# Shaping a minibinder against the phosphatase PhoE

The target is PhoE, a broad specificity phosphatase from Actinoplanes. The site lies mostly near the end of its chain, where helices, loops and strands present both hydrophobic and charged side chains. Nothing here has been assayed: every structure and every effect on binding is a model's prediction.

Target sequence: MSRILLVRHAMPEIDPGVPAELWRLSAAGRAAARELALLIQPGARFVSSPEPKAMETLAQIAGDTRVAVDSGFAEVRRPPAWTGGDVYRAAARAYLNGADHEGWEPRDQVVGRFAAAVDRHAAAGGTLVIGTHGLAGTLWLASRHAVGWPAEQFWEALRFPDLIEAP

Starting binder, 87 residues: MSIEEKFEEALEKFIEDVKEGKFADSLRELERVAKEEFKKSDFEEAKSKARRQFNRVLRGYKDLTKSQRDFIKFLFKNMMLRMILYR

A model of the two together, with the target as the first chain:
Amino acid sequence: MSRILLVRHAMPEIDPGVPAELWRLSAAGRAAARELALLIQPGARFVSSPEPKAMETLAQIAGDTRVAVDSGFAEVRRPPAWTGGDVYRAAARAYLNGADHEGWEPRDQVVGRFAAAVDRHAAAGGTLVIGTHGLAGTLWLASRHAVGWPAEQFWEALRFPDLIEAP
Amino acid sequence: MSIEEKFEEALEKFIEDVKEGKFADSLRELERVAKEEFKKSDFEEAKSKARRQFNRVLRGYKDLTKSQRDFIKFLFKNMMLRMILYR
Repeated sequence: MSRILLVRHAMPEIDPGVPAELWRLSAAGRAAARELALLIQPGARFVSSPEPKAMETLAQIAGDTRVAVDSGFAEVRRPPAWTGGDVYRAAARAYLNGADHEGWEPRDQVVGRFAAAVDRHAAAGGTLVIGTHGLAGTLWLASRHAVGWPAEQFWEALRFPDLIEAP
Repeated sequence: MSIEEKFEEALEKFIEDVKEGKFADSLRELERVAKEEFKKSDFEEAKSKARRQFNRVLRGYKDLTKSQRDFIKFLFKNMMLRMILYR
């Protein structure tokens, strides 16, 4: 019954001295996030991953509306070295295609916690806007589609930020 | 070439690229062409026209798997959602 909109966080300011999960939005990222507000109907409810870049993205969209926090929407857990660049992206593509990487959260666990969080917040009805991340959001979206849905291709096409209406 | 013809060509390229597993660039091009259509003052008619063109072109593809077809529809729906930003 609830209309579900996933928001991939906006472009962060990369800070090599800080773990990626703590990075803040760039100025351009904040501006891009604000534009997404035009796609959101009045009365929408907002819930974010606890990571700062997701929270900041939803804050730009929500304005004065409260944004709840739920760790179920956090990014796929993985060792800290996996932050970006070509090596990370190749590993992420393989993971979405079924590869297991040491220290990476099992895909079924990601889908399970994400789905449980959706159930907690979607019960109230209306439009729910979820602030989240590329891998976690893609895994959950794939779980909502027929077997063989091309998760890797979808992930490769995501933007910073992006807004996706779930089926 | 007309906007309609450009849109149809972009749609066909996008669908072919999904079949080949590399569609991100052609989706961006499809969105760019669609943006030209949505700059017109008659936004709702442009939206309806784009949907009719999409459905017509997609119906011509007999060799898509169910998952490919569902994926293409999902991507197009979400592209159309974003077109409000380009009114």

The binder faces the target with helices 2 and 4. Each design is made from, and compared with, the best so far, called the parent sequence.

## Along binder helix 4

How should we classify the effect of F74I with I84F on affinity: enhancing, neutral or detrimental?

Result: Strongly detrimental, by prediction. Binder F74, in helix 4, rests against target L141, H145, W149, F154 and I164, whereas isoleucine reaches only I164. Further along, F84 meets target L39 just as I84 does. Losing the ring's broad contact is the likelier cause.

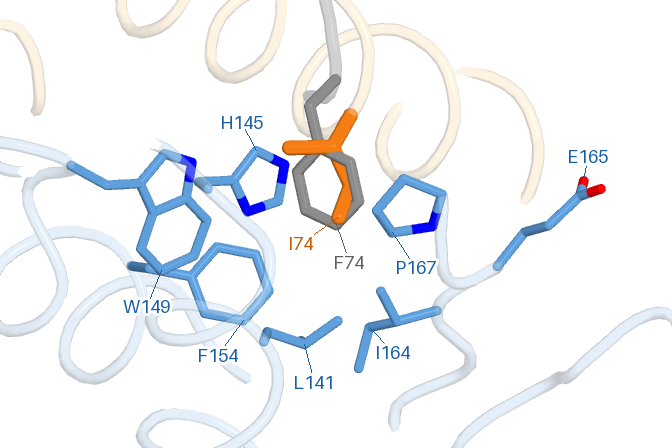
F74I beside target W149, F154 and I164, with the old side chain gray, the new one orange and target residues blue. The close-ups each come from a single predicted structure, whose polar contacts are dashed; the text goes by what most predictions agree on, which may be fewer bonds.

Do F74L and L75Q damage binding?

Result: They do; predicted binding suffers. Binder L74 only grazes the hydrophobic pocket that phenylalanine occupies. Q75 still lies against target F154, but brings a polar amide to an aromatic surface. Either could contribute.

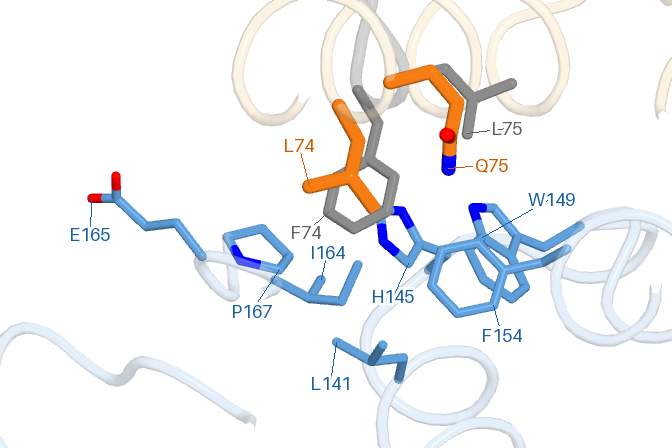
F74L and L75Q near target H145, W149 and F154.

Is the K73E, I84S design a stronger binder than the parent sequence, or a weaker one?

Result: A stronger one, as modelled, and it becomes the parent sequence. Binder position 73 has no lasting target contact before or after, and serine at 84 largely gives up the contact with target L39. The contacts do not explain the gain, though bulk at 84 appears dispensable.

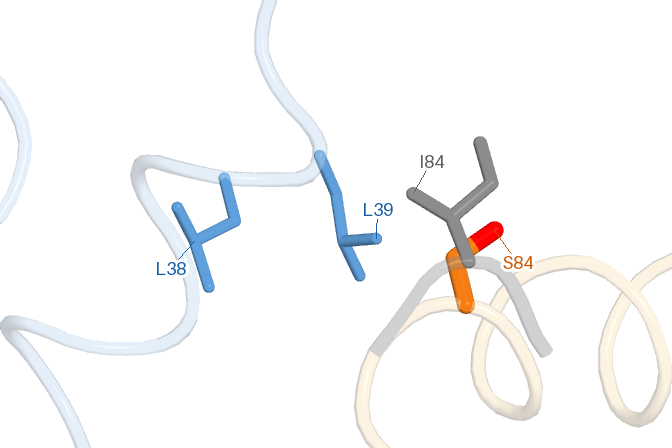
I84S beside target L38 and L39.

## The tip of binder helix 4

What consequence do L75M and L85R have for binding?

Result: Predicted binding becomes weaker. Binder M75 keeps leucine's contact with target F154. L85, however, nestles against target L38 and L39, while arginine merely brushes L38. The binder also shifts, losing the backbone hydrogen bonds from its F23 and A24 to target Q153.

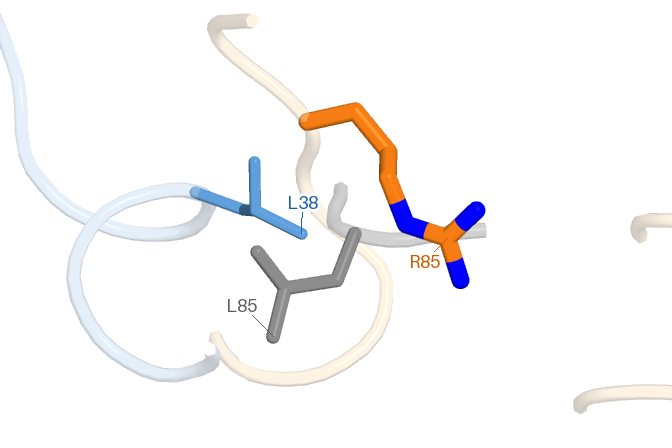
L85R near target L38, with the old binder overlaid on the new pose.

Is E5K with L85R enhancing, neutral or detrimental?

Result: Detrimental, the model says. Binder position 5, in helix 1, makes no steady target contact with either charge, and R85 now makes none either. Both arginine designs fall back, suggesting that the target's leucines prefer a hydrophobic partner.

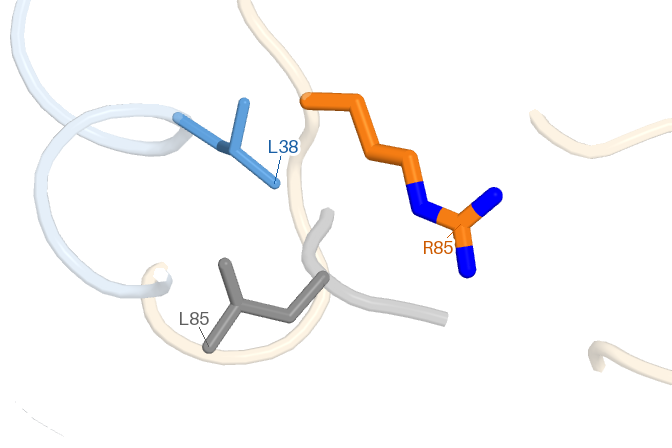
L85R and target L38, with the old binder superposed on the new pose.

Do A46L and L85I harm binding?

Result: They don't; computed binding is about the same, and the parent sequence stays. Binder position 46, in helix 3, remains off the interface. I85 keeps target L39 and trades L38 for E35, so a similar aliphatic side chain seems adequate.

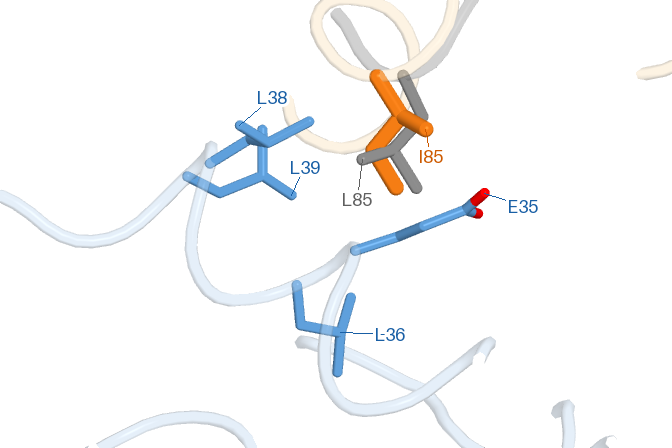
L85I among target E35, L38 and L39.

## The target's pocket and its rim

Which describes the E31N, F74V design: stronger than the parent sequence, or weaker?

Result: Far weaker, by prediction. In helix 2, N31 cannot keep the salt bridge that binder E31 forms with target R159. F74 in this parent lies against target A146, F154, I164 and P167, while valine touches W149 and F154. The binder moves and loses its backbone bonds to target Q153. Both lost charge pairing and lost packing may matter.

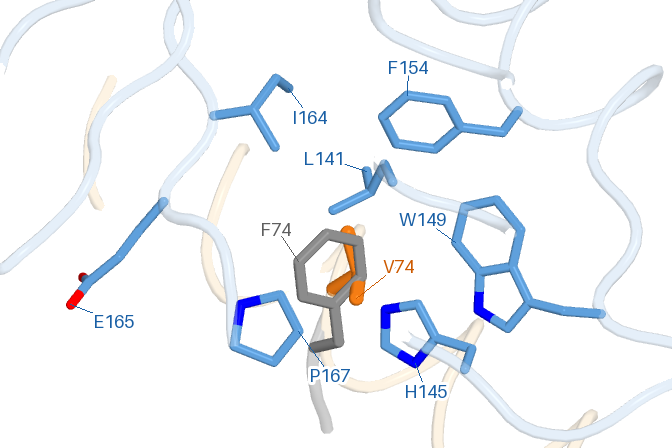
F74V near target W149, F154 and I164.

What do F71N and L81R do to binding?

Result: Modelled binding becomes weaker. In helix 4, F71 covers target V147 and G148, whereas asparagine hydrogen-bonds to the V147 backbone. R81 retains leucine's contact with target L163 and gains a salt bridge to E165, but approaches the positive R3. Repulsion and lost hydrophobic cover may outweigh the new polar bonds.

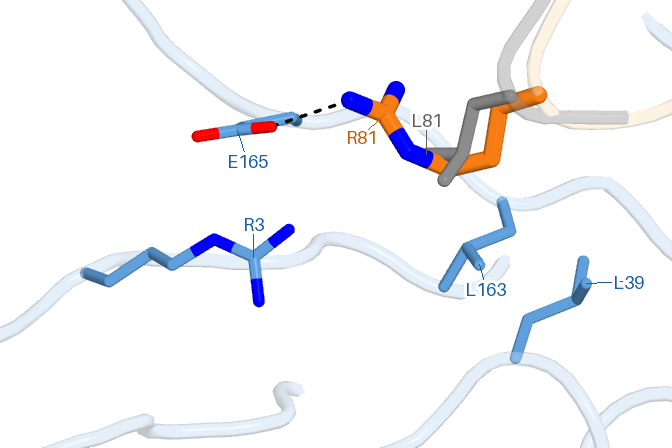
L81R among target R3, L163 and E165.

Would we class F23W with F74L as enhancing, neutral or detrimental?

Result: Severely detrimental in the prediction. In helix 2, W23 still hydrogen-bonds to target Q153 but exchanges F154 for A157. Binder L74 meets target W149 and F154, abandoning A146, I164 and P167. The binder shifts, and its R82 loses a salt bridge to target D162. The substitutions cannot be separated, though leucine at 74 again accompanies a decline.

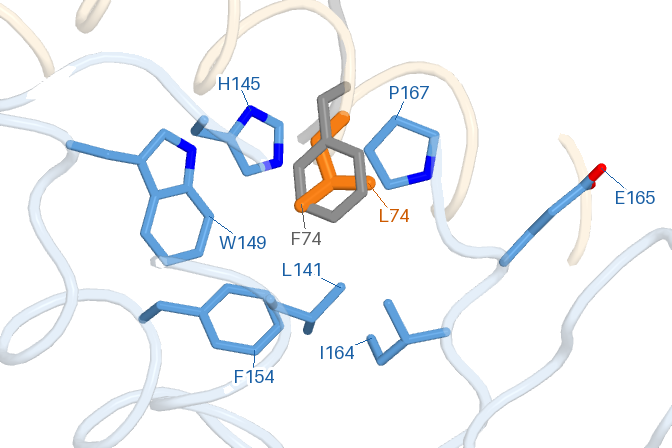
F74L near target W149, F154, I164 and P167.

Do F71V and F74M damage binding?

Result: They don't; predicted binding holds roughly steady, and the parent sequence is kept. Binder V71 moves from target V147 and G148 to W149 and P150. M74 keeps target F154 and P167 and adds H145 and W149, so long, flexible methionine may stand in for the ring. Binder S67 also gains hydrogen bonds to that loop's backbone, which could compensate.

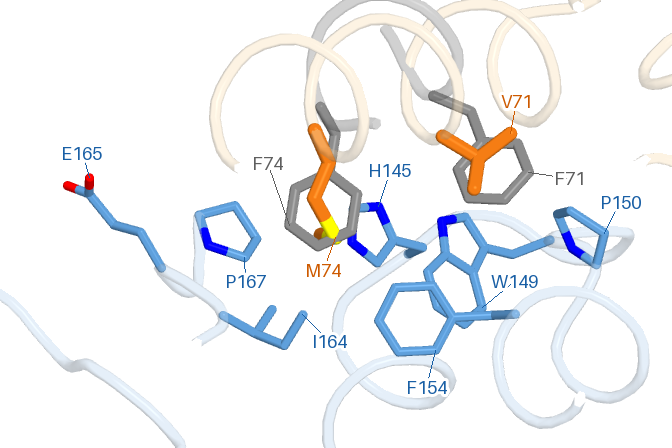
F74M and F71V near target H145, W149, P150 and F154.

## Binder helix 4 against the target's strand and helix

Is the R82Y, L85F design stronger or weaker than the parent sequence?

Result: Much weaker, as computed. Binder R82 forms a salt bridge with target D162, despite the nearby positive R159. Tyrosine rests on both and hydrogen-bonds to the target's P161 backbone, but cannot pair charges. Binder F85 touches target E35 and L39, as the tolerated isoleucine does, so the lost salt bridge is a suspect, although the ring's bulk may also hurt.

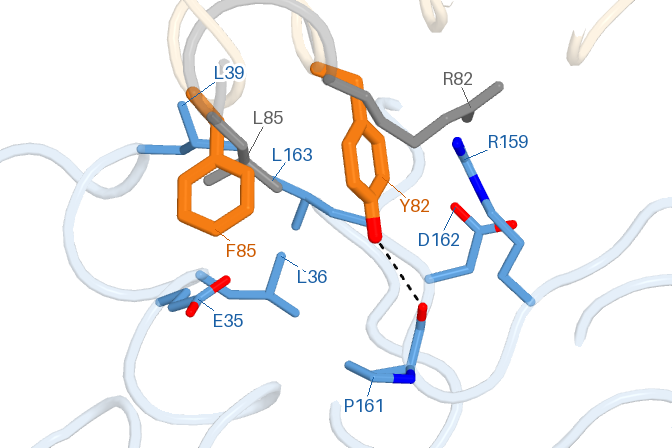
R82Y and L85F near target E35, L39, R159 and D162.

## The binder's core and the target surface around F154

What follows for binding from F71M and F74V?

Result: Predicted binding becomes far weaker. Binder M71 leaves target V147 and G148 for W149, P150 and F154, while V74 scarcely reaches the pocket. The backbone bonds to target Q153 disappear too. Since the reverse pairing, V71 with M74, is tolerated, reach seems to matter more at 74.

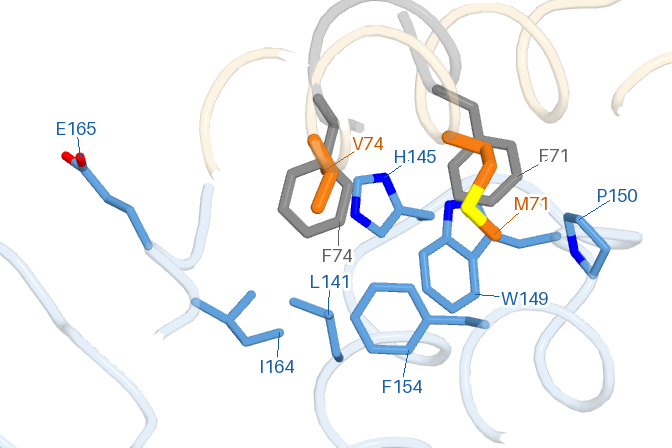
F74V and F71M near target W149, P150, F154 and I164.

Is F74D with S84A enhancing, neutral or detrimental?

Result: Strongly detrimental, according to the model. Binder A84, like serine, only skims target L39. D74 hydrogen-bonds to target H145 and W149 but surrenders the ring's packing, and the binder shifts, losing its backbone bonds to target Q153. A carboxylate is probably costly in so hydrophobic a pocket.

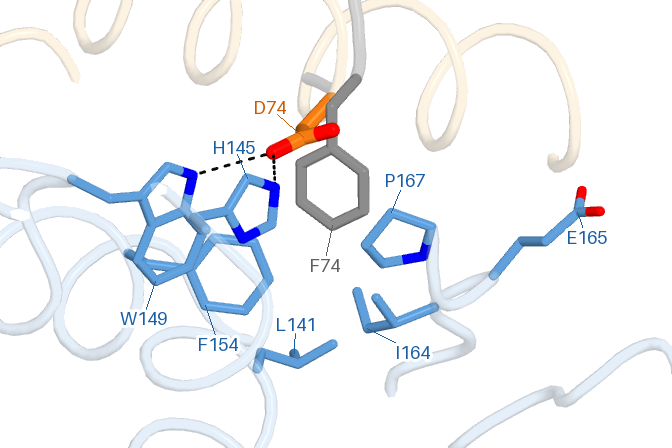
F74D near target H145, W149 and F154.

Do L27A and F54L impair binding?

Result: They don't; predicted binding improves, and this becomes the parent sequence. Binder position 27, in helix 2, only brushes target A157 before and after, and position 54, in helix 3, has no steady target contact. Elsewhere, binder F71 takes over from L75 against target F154, and R82 gains a hydrogen bond to the target's L163 backbone. Smaller side chains may let the helices settle differently, but neither substitution can be credited alone.

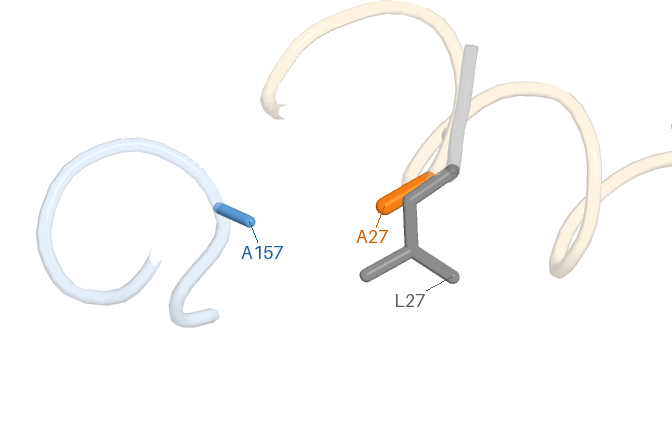
L27A beside target A157.

Is the F74W, L81V design a stronger binder than the parent sequence, or a weaker one?

Result: A far weaker one, by prediction. Binder W74 keeps target F154, I164 and P167, adds L141 and H145, and hydrogen-bonds to the E165 backbone. Yet binder V81 leaves target L163 for L39, F71 leaves target V147 and G148, and R82 loses its bond to the L163 backbone. Tryptophan may crowd its neighbours, or valine may be too short.

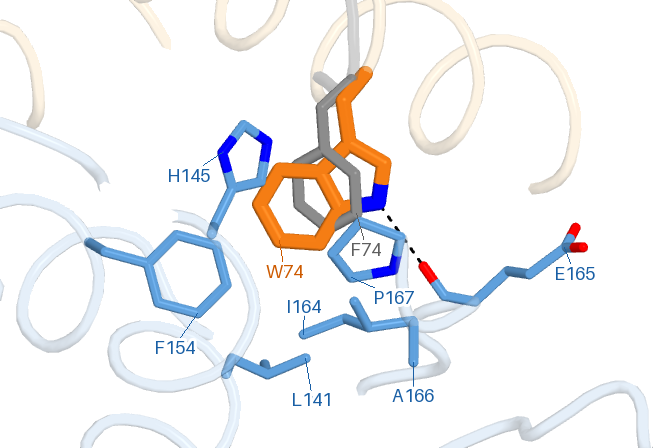
F74W among target L141, H145, F154, I164 and E165.

## The whole interface

The best design carries L27A, F54L, K73E and I84S. It is predicted to bind far better than the start, with a confidently modelled interface.

Final sequence: MSIEEKFEEALEKFIEDVKEGKFADSARELERVAKEEFKKSDFEEAKSKARRQLNRVLRGYKDLTKSQRDFIEFLFKNMMLRMSLYR

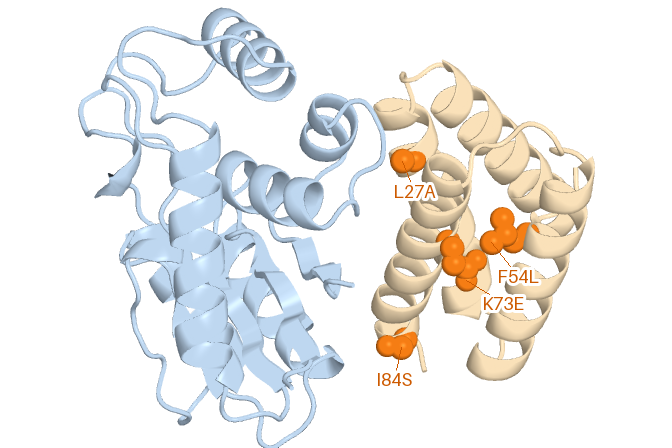
The final complex, with the target pale blue, the binder pale orange and side chains that differ from the start as orange spheres.

What does this target want? Substitutions come in pairs, so individual preferences are inferred. The predictions favor phenylalanine at binder position 74, against target F154, I164 and P167, with methionine tolerated alongside V71. They favor hydrophobic residues at 71, leucine at 81 against target L163, and leucine or isoleucine at 85 against target L39. Binder R82 pairs with target D162, while the backbones of F23 and A24 bond to target Q153. Binder R28 and N78, neither varied here, bond to the backbones of target E156 and E165.

The predictions disfavor shorter aliphatic residues, aspartate and possibly tryptophan at 74, arginine at 85, and designs that give up the charge at 82. Both gains come from residues at the interface's edge or away from it, with the central side chains left in place.